# A helical minibinder against a putative formaldehyde-activating enzyme

The target was a putative glutathione-dependent formaldehyde-activating enzyme from Alphaproteobacteria: MTKLTGQCLCGEISFDADGDVPVMANCHCTACRQSTGSAFATLMFMKQTDVNVTGTPKTYQHSSDTGNTMTKSFCGTCGTPMFTQNSAREGMLGLRAGLINEHQEFTPKVNVYTSSKMQATVLDDALPAFEKMPG

The starting design was a 66-residue minibinder: QSKKELMYIFVKLKFIGYMKQYKNHEELKKLGEEAYEVQQRIEKGRDEKDVKRLLEIEKRMMELAQ

Predicted structure:
Amino acid sequence: MTKLTGQCLCGEISFDADGDVPVMANCHCTACRQSTGSAFATLMFMKQTDVNVTGTPKTYQHSSDTGNTMTKSFCGTCGTPMFTQNSAREGMLGLRAGLINEHQEFTPKVNVYTSSKMQATVLDDALPAFEKMPG
Amino acid sequence: QSKKELMYIFVKLKFIGYMKQYKNHEELKKLGEEAYEVQQRIEKGRDEKDVKRLLEIEKRMMELAQ
């Protein structure tokens, strides 16, 4: 059981969560790079029912490379990217790990979509790495 | 089974059990939950019975994930 909290830059949208984090990953896919403006996104996945969101994010939907609908949630006031959802992973919510106040208690366990990694990014060799998704 | 091989298995089974929908998704979710519990036991103190059970779960989940 893991308890964590976070909020967007302006504070209008916040979350608190209590539950397991079965997947914590660095995602190097192009959509993650574009939606954050960063070299990669670190995502913590939790059951959506374990996460309580206060405030109303805006959303943007797009298609994944496999045809699934991806939903990106962000603060409409400050622009902070906050959550991601994949239609193939119903009931799972991806939290942007950079928002987590308890960040020192967590480490990513895998690198995914390394096929679209920025060239300059150096991966931790101790972690499993997959060119796309595992499985 | 090396430590790195176990890490790849842990990640793969969590993705299959928690992150994807398959035709047999209810059985896969249940197996994925067991795999997670077994992983936690292995991380607390490696027991070869737990490693054997994890490999059995992997085999079954790979058969079901079609």

The site combined hydrophobic strand residues of the target, including V23, F45 and V110, with loops around P22, A88–R89 and D125–G135. The binder laid its first helix across this surface, with further contacts from the following loop and second helix. All structures and outcomes described here were predicted by a model, and none was measured experimentally.

## V11→F + Y18→V

In the first helix, V11 rested against target V110, F130 and P134, and Y18 against P22. The model estimated that V11→F + Y18→V diminished binding relative to the starting design. The variant could not be placed reliably, and neither substitution could be blamed individually.

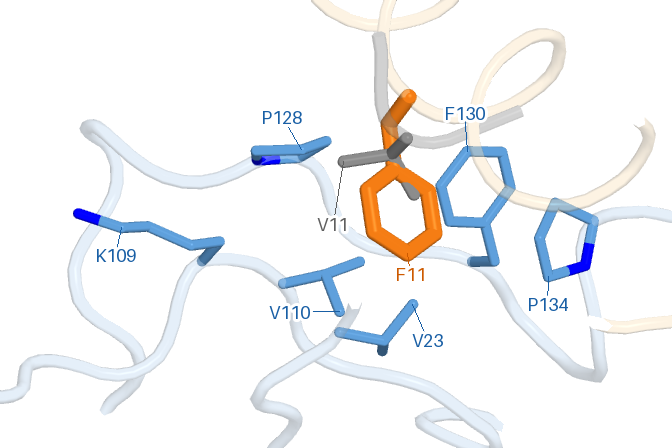
V11→F near target V23, V110 and F130, with the old side chain gray, the new one orange and target residues blue. Dashes in these pictures mark polar contacts in a single prediction; some don't hold up in repeat predictions, and the text doesn't count them.

## K20→T

Binder loop residue K20 hydrogen-bonded to the target backbone at P134 and G135. With K20→T, predicted affinity was essentially neither gained nor lost, and lysine was kept. The binding geometry was too uncertain to explain why.

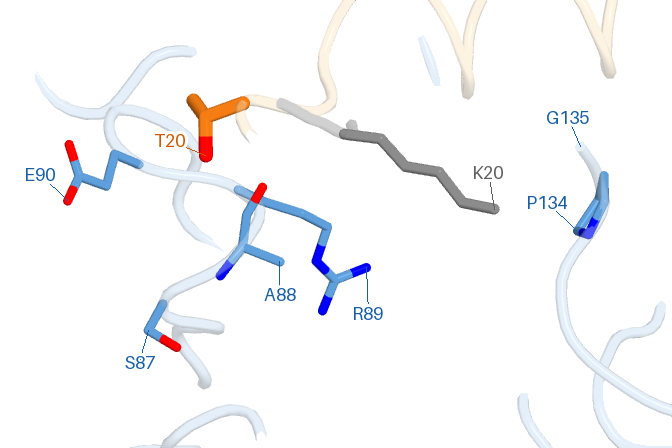
K20→T, overlaid on the earlier design's pose, near target A88, E90, P134 and G135.

## K12→E

K12, in the first helix, only grazed target P134 and G135. Of the starting design and the K12→E variant, the better predicted binder was the starting design. No dependable pose emerged. A negative charge might have been unwelcome near the target's C-terminus, but the contacts did not establish this.

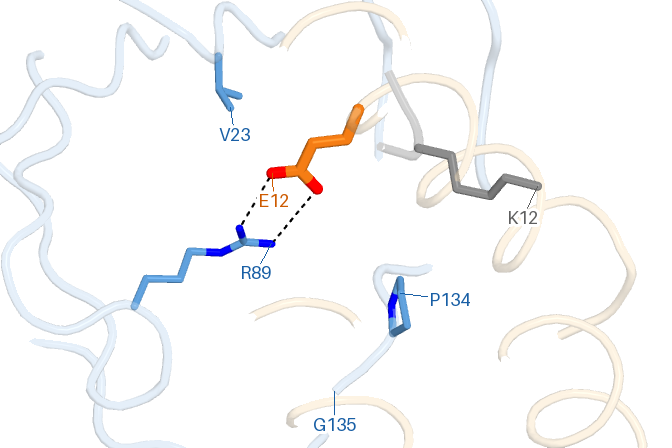
K12→E near target R89, P134 and G135.

## K14→F

K14, also in the first helix, lay against target P22 and hydrogen-bonded to its backbone. The binder carrying K14→F was predicted to outperform the starting design by a wide margin and became the best design so far.

F14 met target P22, V23 and M92, a nonpolar patch that probably suited an aromatic ring better than a charged amine. The pose also shifted: binder K4 gained contacts with target A126, L127 and P128, while binder Y8 lost its hydrogen bond to A129, V11 left P134, and Y18 left P22.

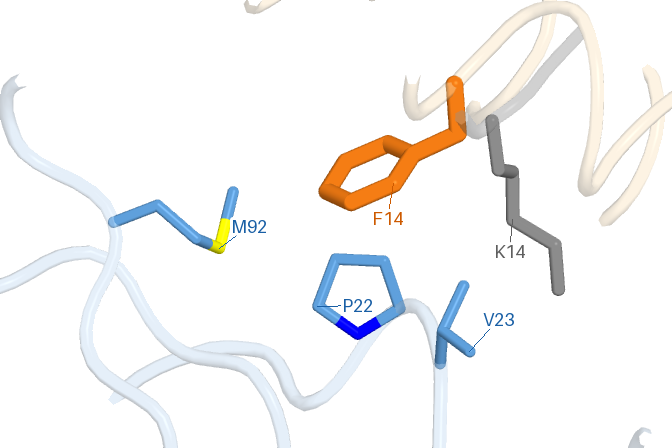
K14→F beside target P22, V23 and M92.

## Y18→N

In the shifted pose, binder Y18 leaned on target R89 and M92. Modelled with the target, the Y18→N variant appeared a far weaker binder than the best design so far. It had no trustworthy pose. Losing the ring's broad contact surface may have been costly, at least in this version of the binder.

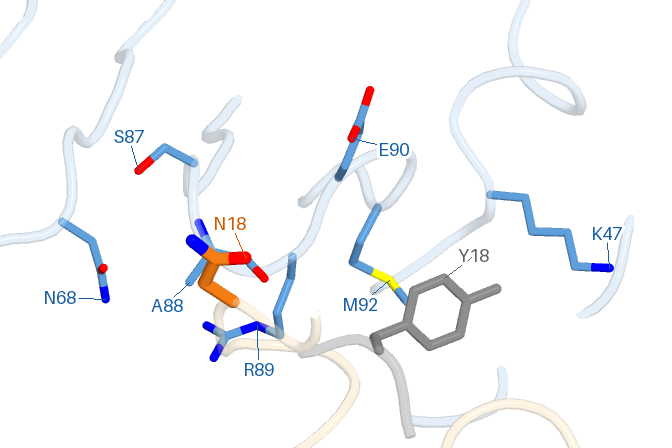
Y18→N, overlaid on the earlier design's pose, near target R89, E90 and M92.

## V11→F

Binder V11 now touched target V110 and F130. The model estimated that V11→F alone greatly diminished binding. The ring reached V23, K109 and P128 as well, but binder K4, M7 and F10 lost contact with target L127, K109 and P22, respectively. The extra bulk probably disturbed the seating of the helix.

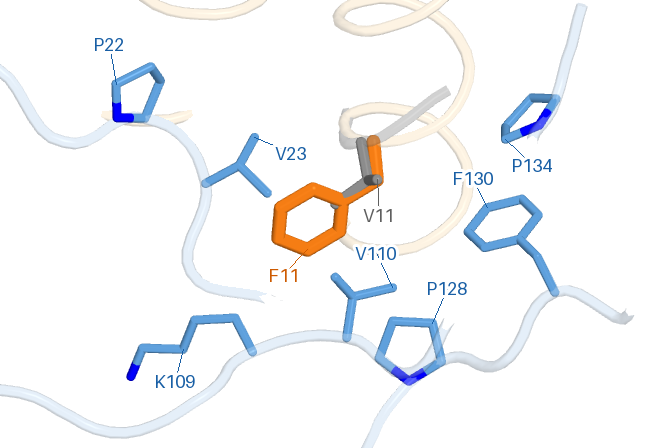
V11→F among target V23, K109, V110, P128 and F130.

## M7→W + Y18→E

Binder M7 lay against target K109 and P128, and Y18 against R89 and M92. As a result of M7→W + Y18→E, much predicted affinity was lost. The complex could not be modelled with confidence, so the cause might have been bulk at position 7, lost packing or added charge at 18, or a combination.

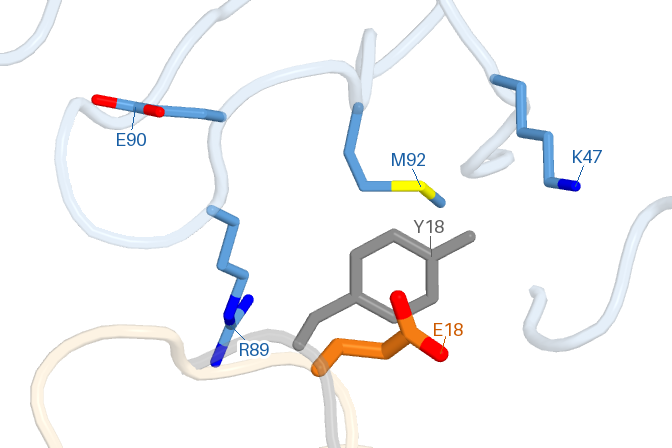
Y18→E near target K47, R89, E90 and M92.

## M7→K

M7→K exchanged the methionine touching target K109 and P128 for a charged side chain of similar length. Between this variant and the best design so far, the prediction favored the latter. K7 retained only P128, and binder K12 lost contact with target P134. Repulsion from target K109 was a plausible cause.

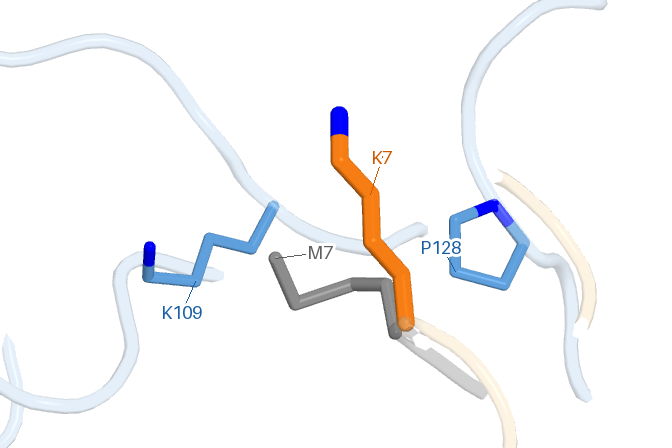
M7→K beside target K109 and P128.

## Y8→A + Y18→H

Binder Y8 covered target P128 and F130, while Y18 still met R89 and M92. The binder carrying Y8→A + Y18→H outperformed the best design so far in predicted binding, and both substitutions were carried forward.

A8 touched only P128, whereas H18 kept both of tyrosine's partners. Binder F14 gained target F45, although binder V11 and K12 parted from F130. Smaller side chains may have let the helix settle toward F45, but neither substitution could be credited separately.

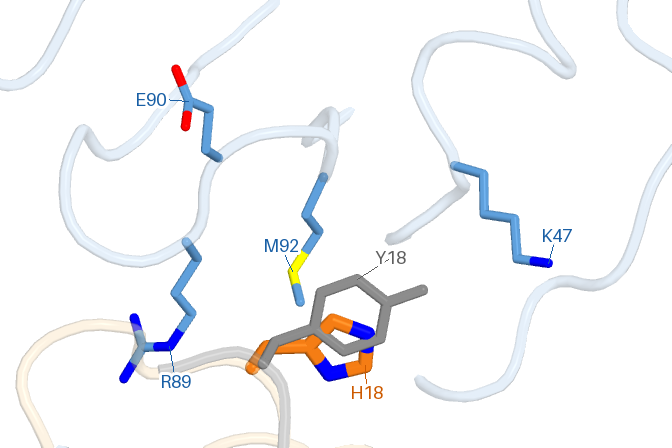
Y18→H near target R89, E90 and M92.

## K4→E

Near the start of the first helix, K4 hydrogen-bonded to the backbone of target D125 and lay along A126, L127 and P128. In the modelled complex, the K4→E variant seemed a weaker binder. E4 preserved the packing but lost the hydrogen bond, presumably because a carboxylate cannot donate one to a backbone carbonyl.

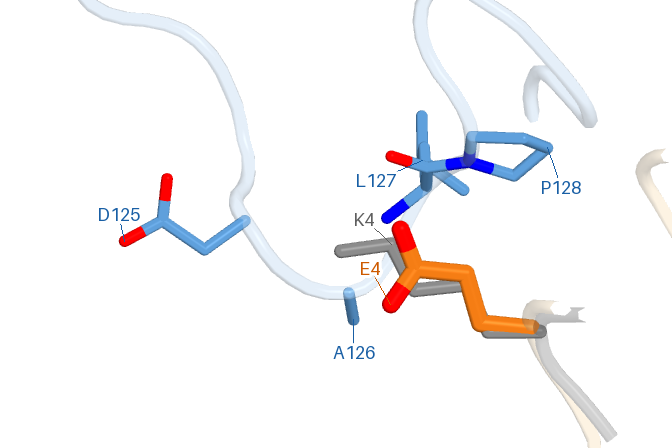
K4→E beside target D125, A126, L127 and P128.

## V11→F in the presence of A8 and H18

In the best design so far, binder V11 contacted only target V110. The model estimated that V11→F sharply diminished binding. F11 added contacts with target V23 and K109, but binder F14 lost F45. Once more, the larger residue seemed to gain its contacts at a neighbor's expense.

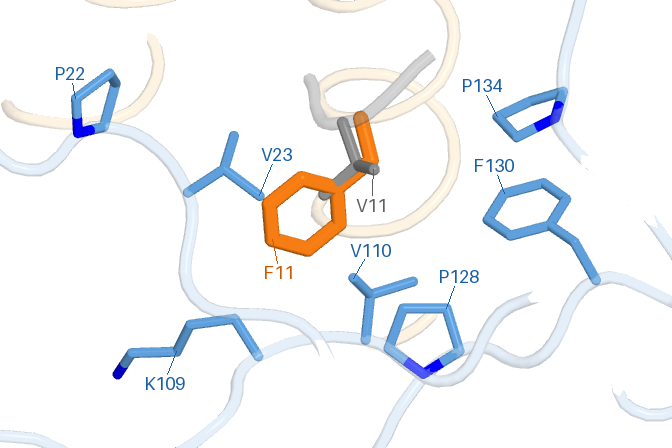
V11→F among target V23, K109, V110 and F130.

## Y36→F

Y36, in the second helix, rested on target D20 and P22. With Y36→F, computed affinity stayed about the same, and tyrosine was retained. F36 kept both contacts, suggesting that the hydroxyl contributed little.

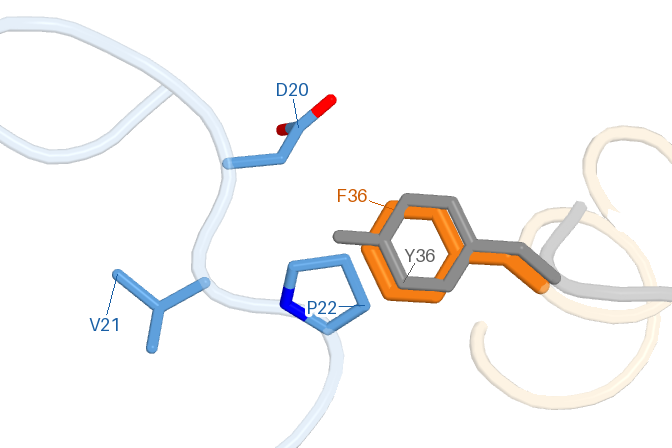
Y36→F beside target D20, V21 and P22.

## M19→N

Binder loop residue M19 sat against target A88 and R89. Of the best design so far and the M19→N variant, the better predicted binder was the variant, which took its place.

N19 merely brushed A88, R89 and G135, so the benefit probably arose nearby. Binder H18 traded packing against target R89 for a backbone hydrogen bond, V11 regained F130, and F15 reached G135 as binder I16 left it. The shorter, polar residue may have allowed the helix to seat more favorably.

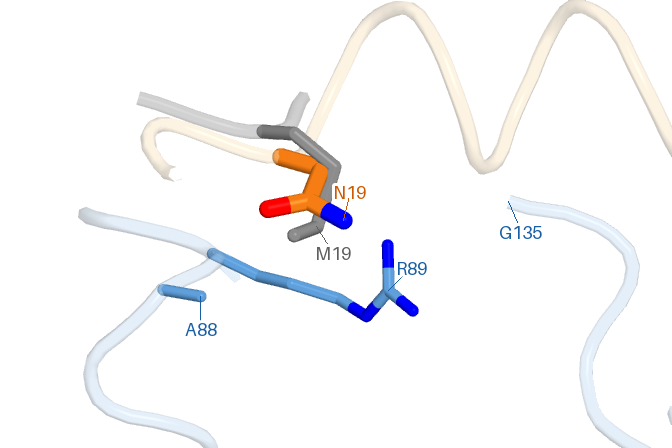
M19→N near target A88, R89 and G135.

## E43→Q

E43, in the second helix, made only marginal contact with target K109. The binder carrying E43→Q roughly matched the best design so far in predicted binding and was not adopted. Q43 had no persistent partner, and binder F10 lost target V23. The charge at this peripheral position apparently mattered little.

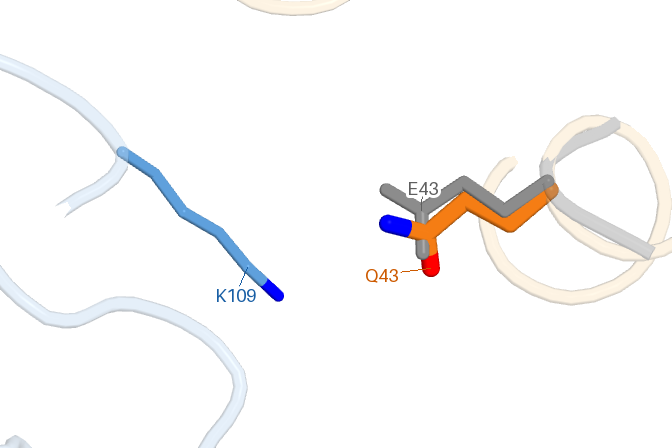
E43→Q near target K109.

## F14→W

Binder F14 now engaged target P22, V23, F45 and M92. Modelled in the complex, the F14→W variant seemed about equal as a binder, and phenylalanine stayed. W14 met the same residues, suggesting that the patch accommodated a larger aromatic ring without rewarding it.

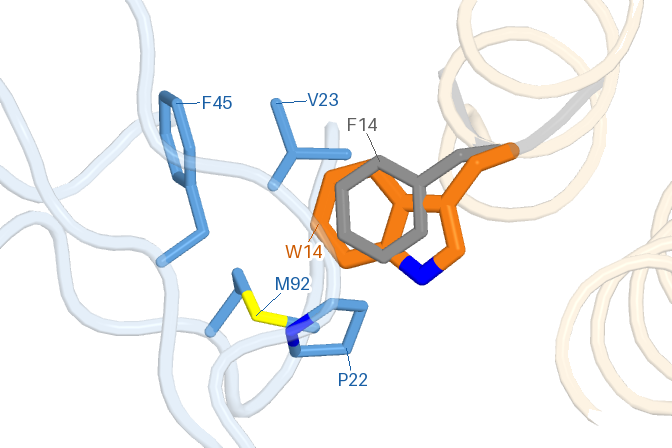
F14→W among target P22, V23, F45 and M92.

## Y36→Q

Y36→Q removed the ring that lay on target D20 and P22. The model estimated little change in binding, and the substitution was set aside. Q36 kept P22, and binder Q40 formed a hydrogen bond to D20. That may have offset losses elsewhere: binder F10 left target V23, and binder H18 and Q21 lost their hydrogen bonds to R89 and T66.

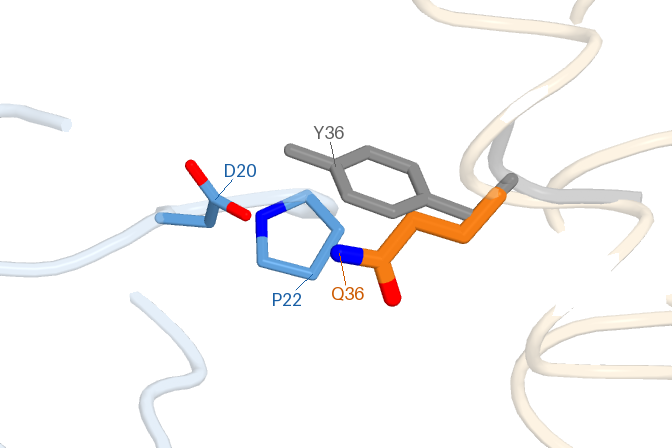
Y36→Q beside target D20 and P22.

## F14→M + F15→W

Binder F14 occupied the patch of target P22, V23, F45 and M92. Its neighbor F15 spanned V23, F45, R89 and M133–G135, with a backbone hydrogen bond to R89. As a result of F14→M + F15→W, predicted affinity fell steeply.

M14 lost F45 and M92, while W15 kept the hydrogen bond but lost V23, F45 and G135. Binder F10, V11 and H18 also gave up interactions. Poorer coverage of the hydrophobic strands was the likely cause, although the share of each substitution remained unknown.

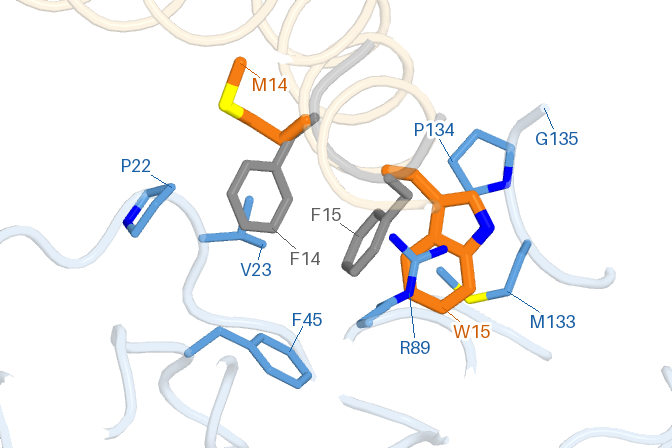
F14→M + F15→W among target P22, V23, F45, R89, M133 and P134.

## H18→N + Y36→K

Binder H18 made a backbone hydrogen bond to target R89 and touched M92, while Y36 met D20 and P22. Between the best design so far and the H18→N + Y36→K variant, neither was clearly the better predicted binder, so the design stayed unchanged.

N18 preserved both interactions, and K36 formed a salt bridge with D20 while keeping P22. Binder F10 lost V23, and Q21 its hydrogen bond to T66. Asparagine at position 18 had earlier been very costly, so either the intervening substitutions made it acceptable or K36 compensated for it.

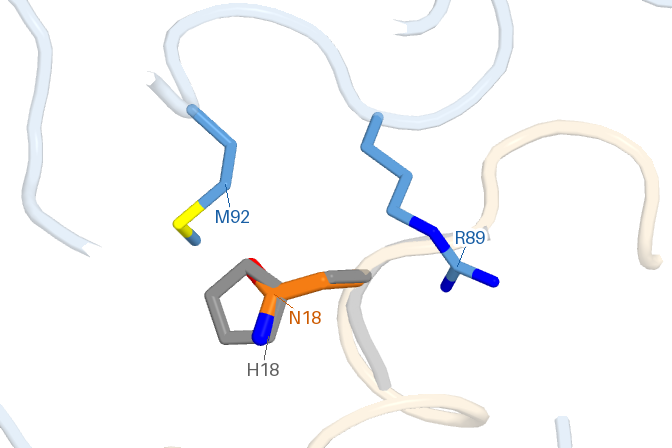
H18→N beside target R89 and M92.

## The final design

The best design overall carried Y8→A + K14→F + Y18→H + M19→N. It had a confidently modelled interface and was predicted to bind far better than the starting design.

Its sequence was: QSKKELMAIFVKLFFIGHNKQYKNHEELKKLGEEAYEVQQRIEKGRDEKDVKRLLEIEKRMMELAQ

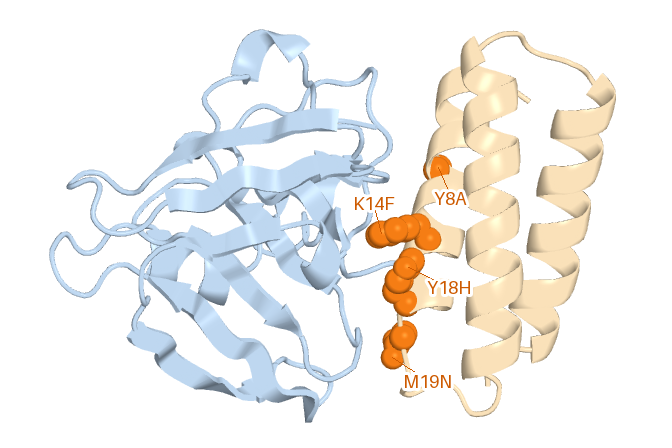
The whole final complex, with the target pale blue, the binder pale orange and side chains that differ from the start as orange spheres.

## What the target wanted from a binder

The predictions favored a helix presenting aromatic side chains to the hydrophobic surface around target V23, F45 and M92. Binder position 14 did best with phenylalanine or tryptophan, beside a broadly engaged F15. Toward the target's C-terminal loop and V110, they favored a hydrogen-bond donor such as lysine at position 4, nonpolar methionine at 7 and compact valine at 11.

Alanine at 8 and histidine at 18 were favored as a pair, as was asparagine over methionine at 19. In the final model, binder K20 formed a salt bridge with target E90, and binder Q21 hydrogen-bonded to T66 and N68. Positions 36 and 43 tolerated the substitutions tried.

The predictions argued against phenylalanine at 11, glutamate at 4 or 12, lysine at 7 or 14, and methionine at 14 paired with tryptophan at 15. They preferred side chains that left the whole helix well seated, even when a bulkier alternative touched more of the target.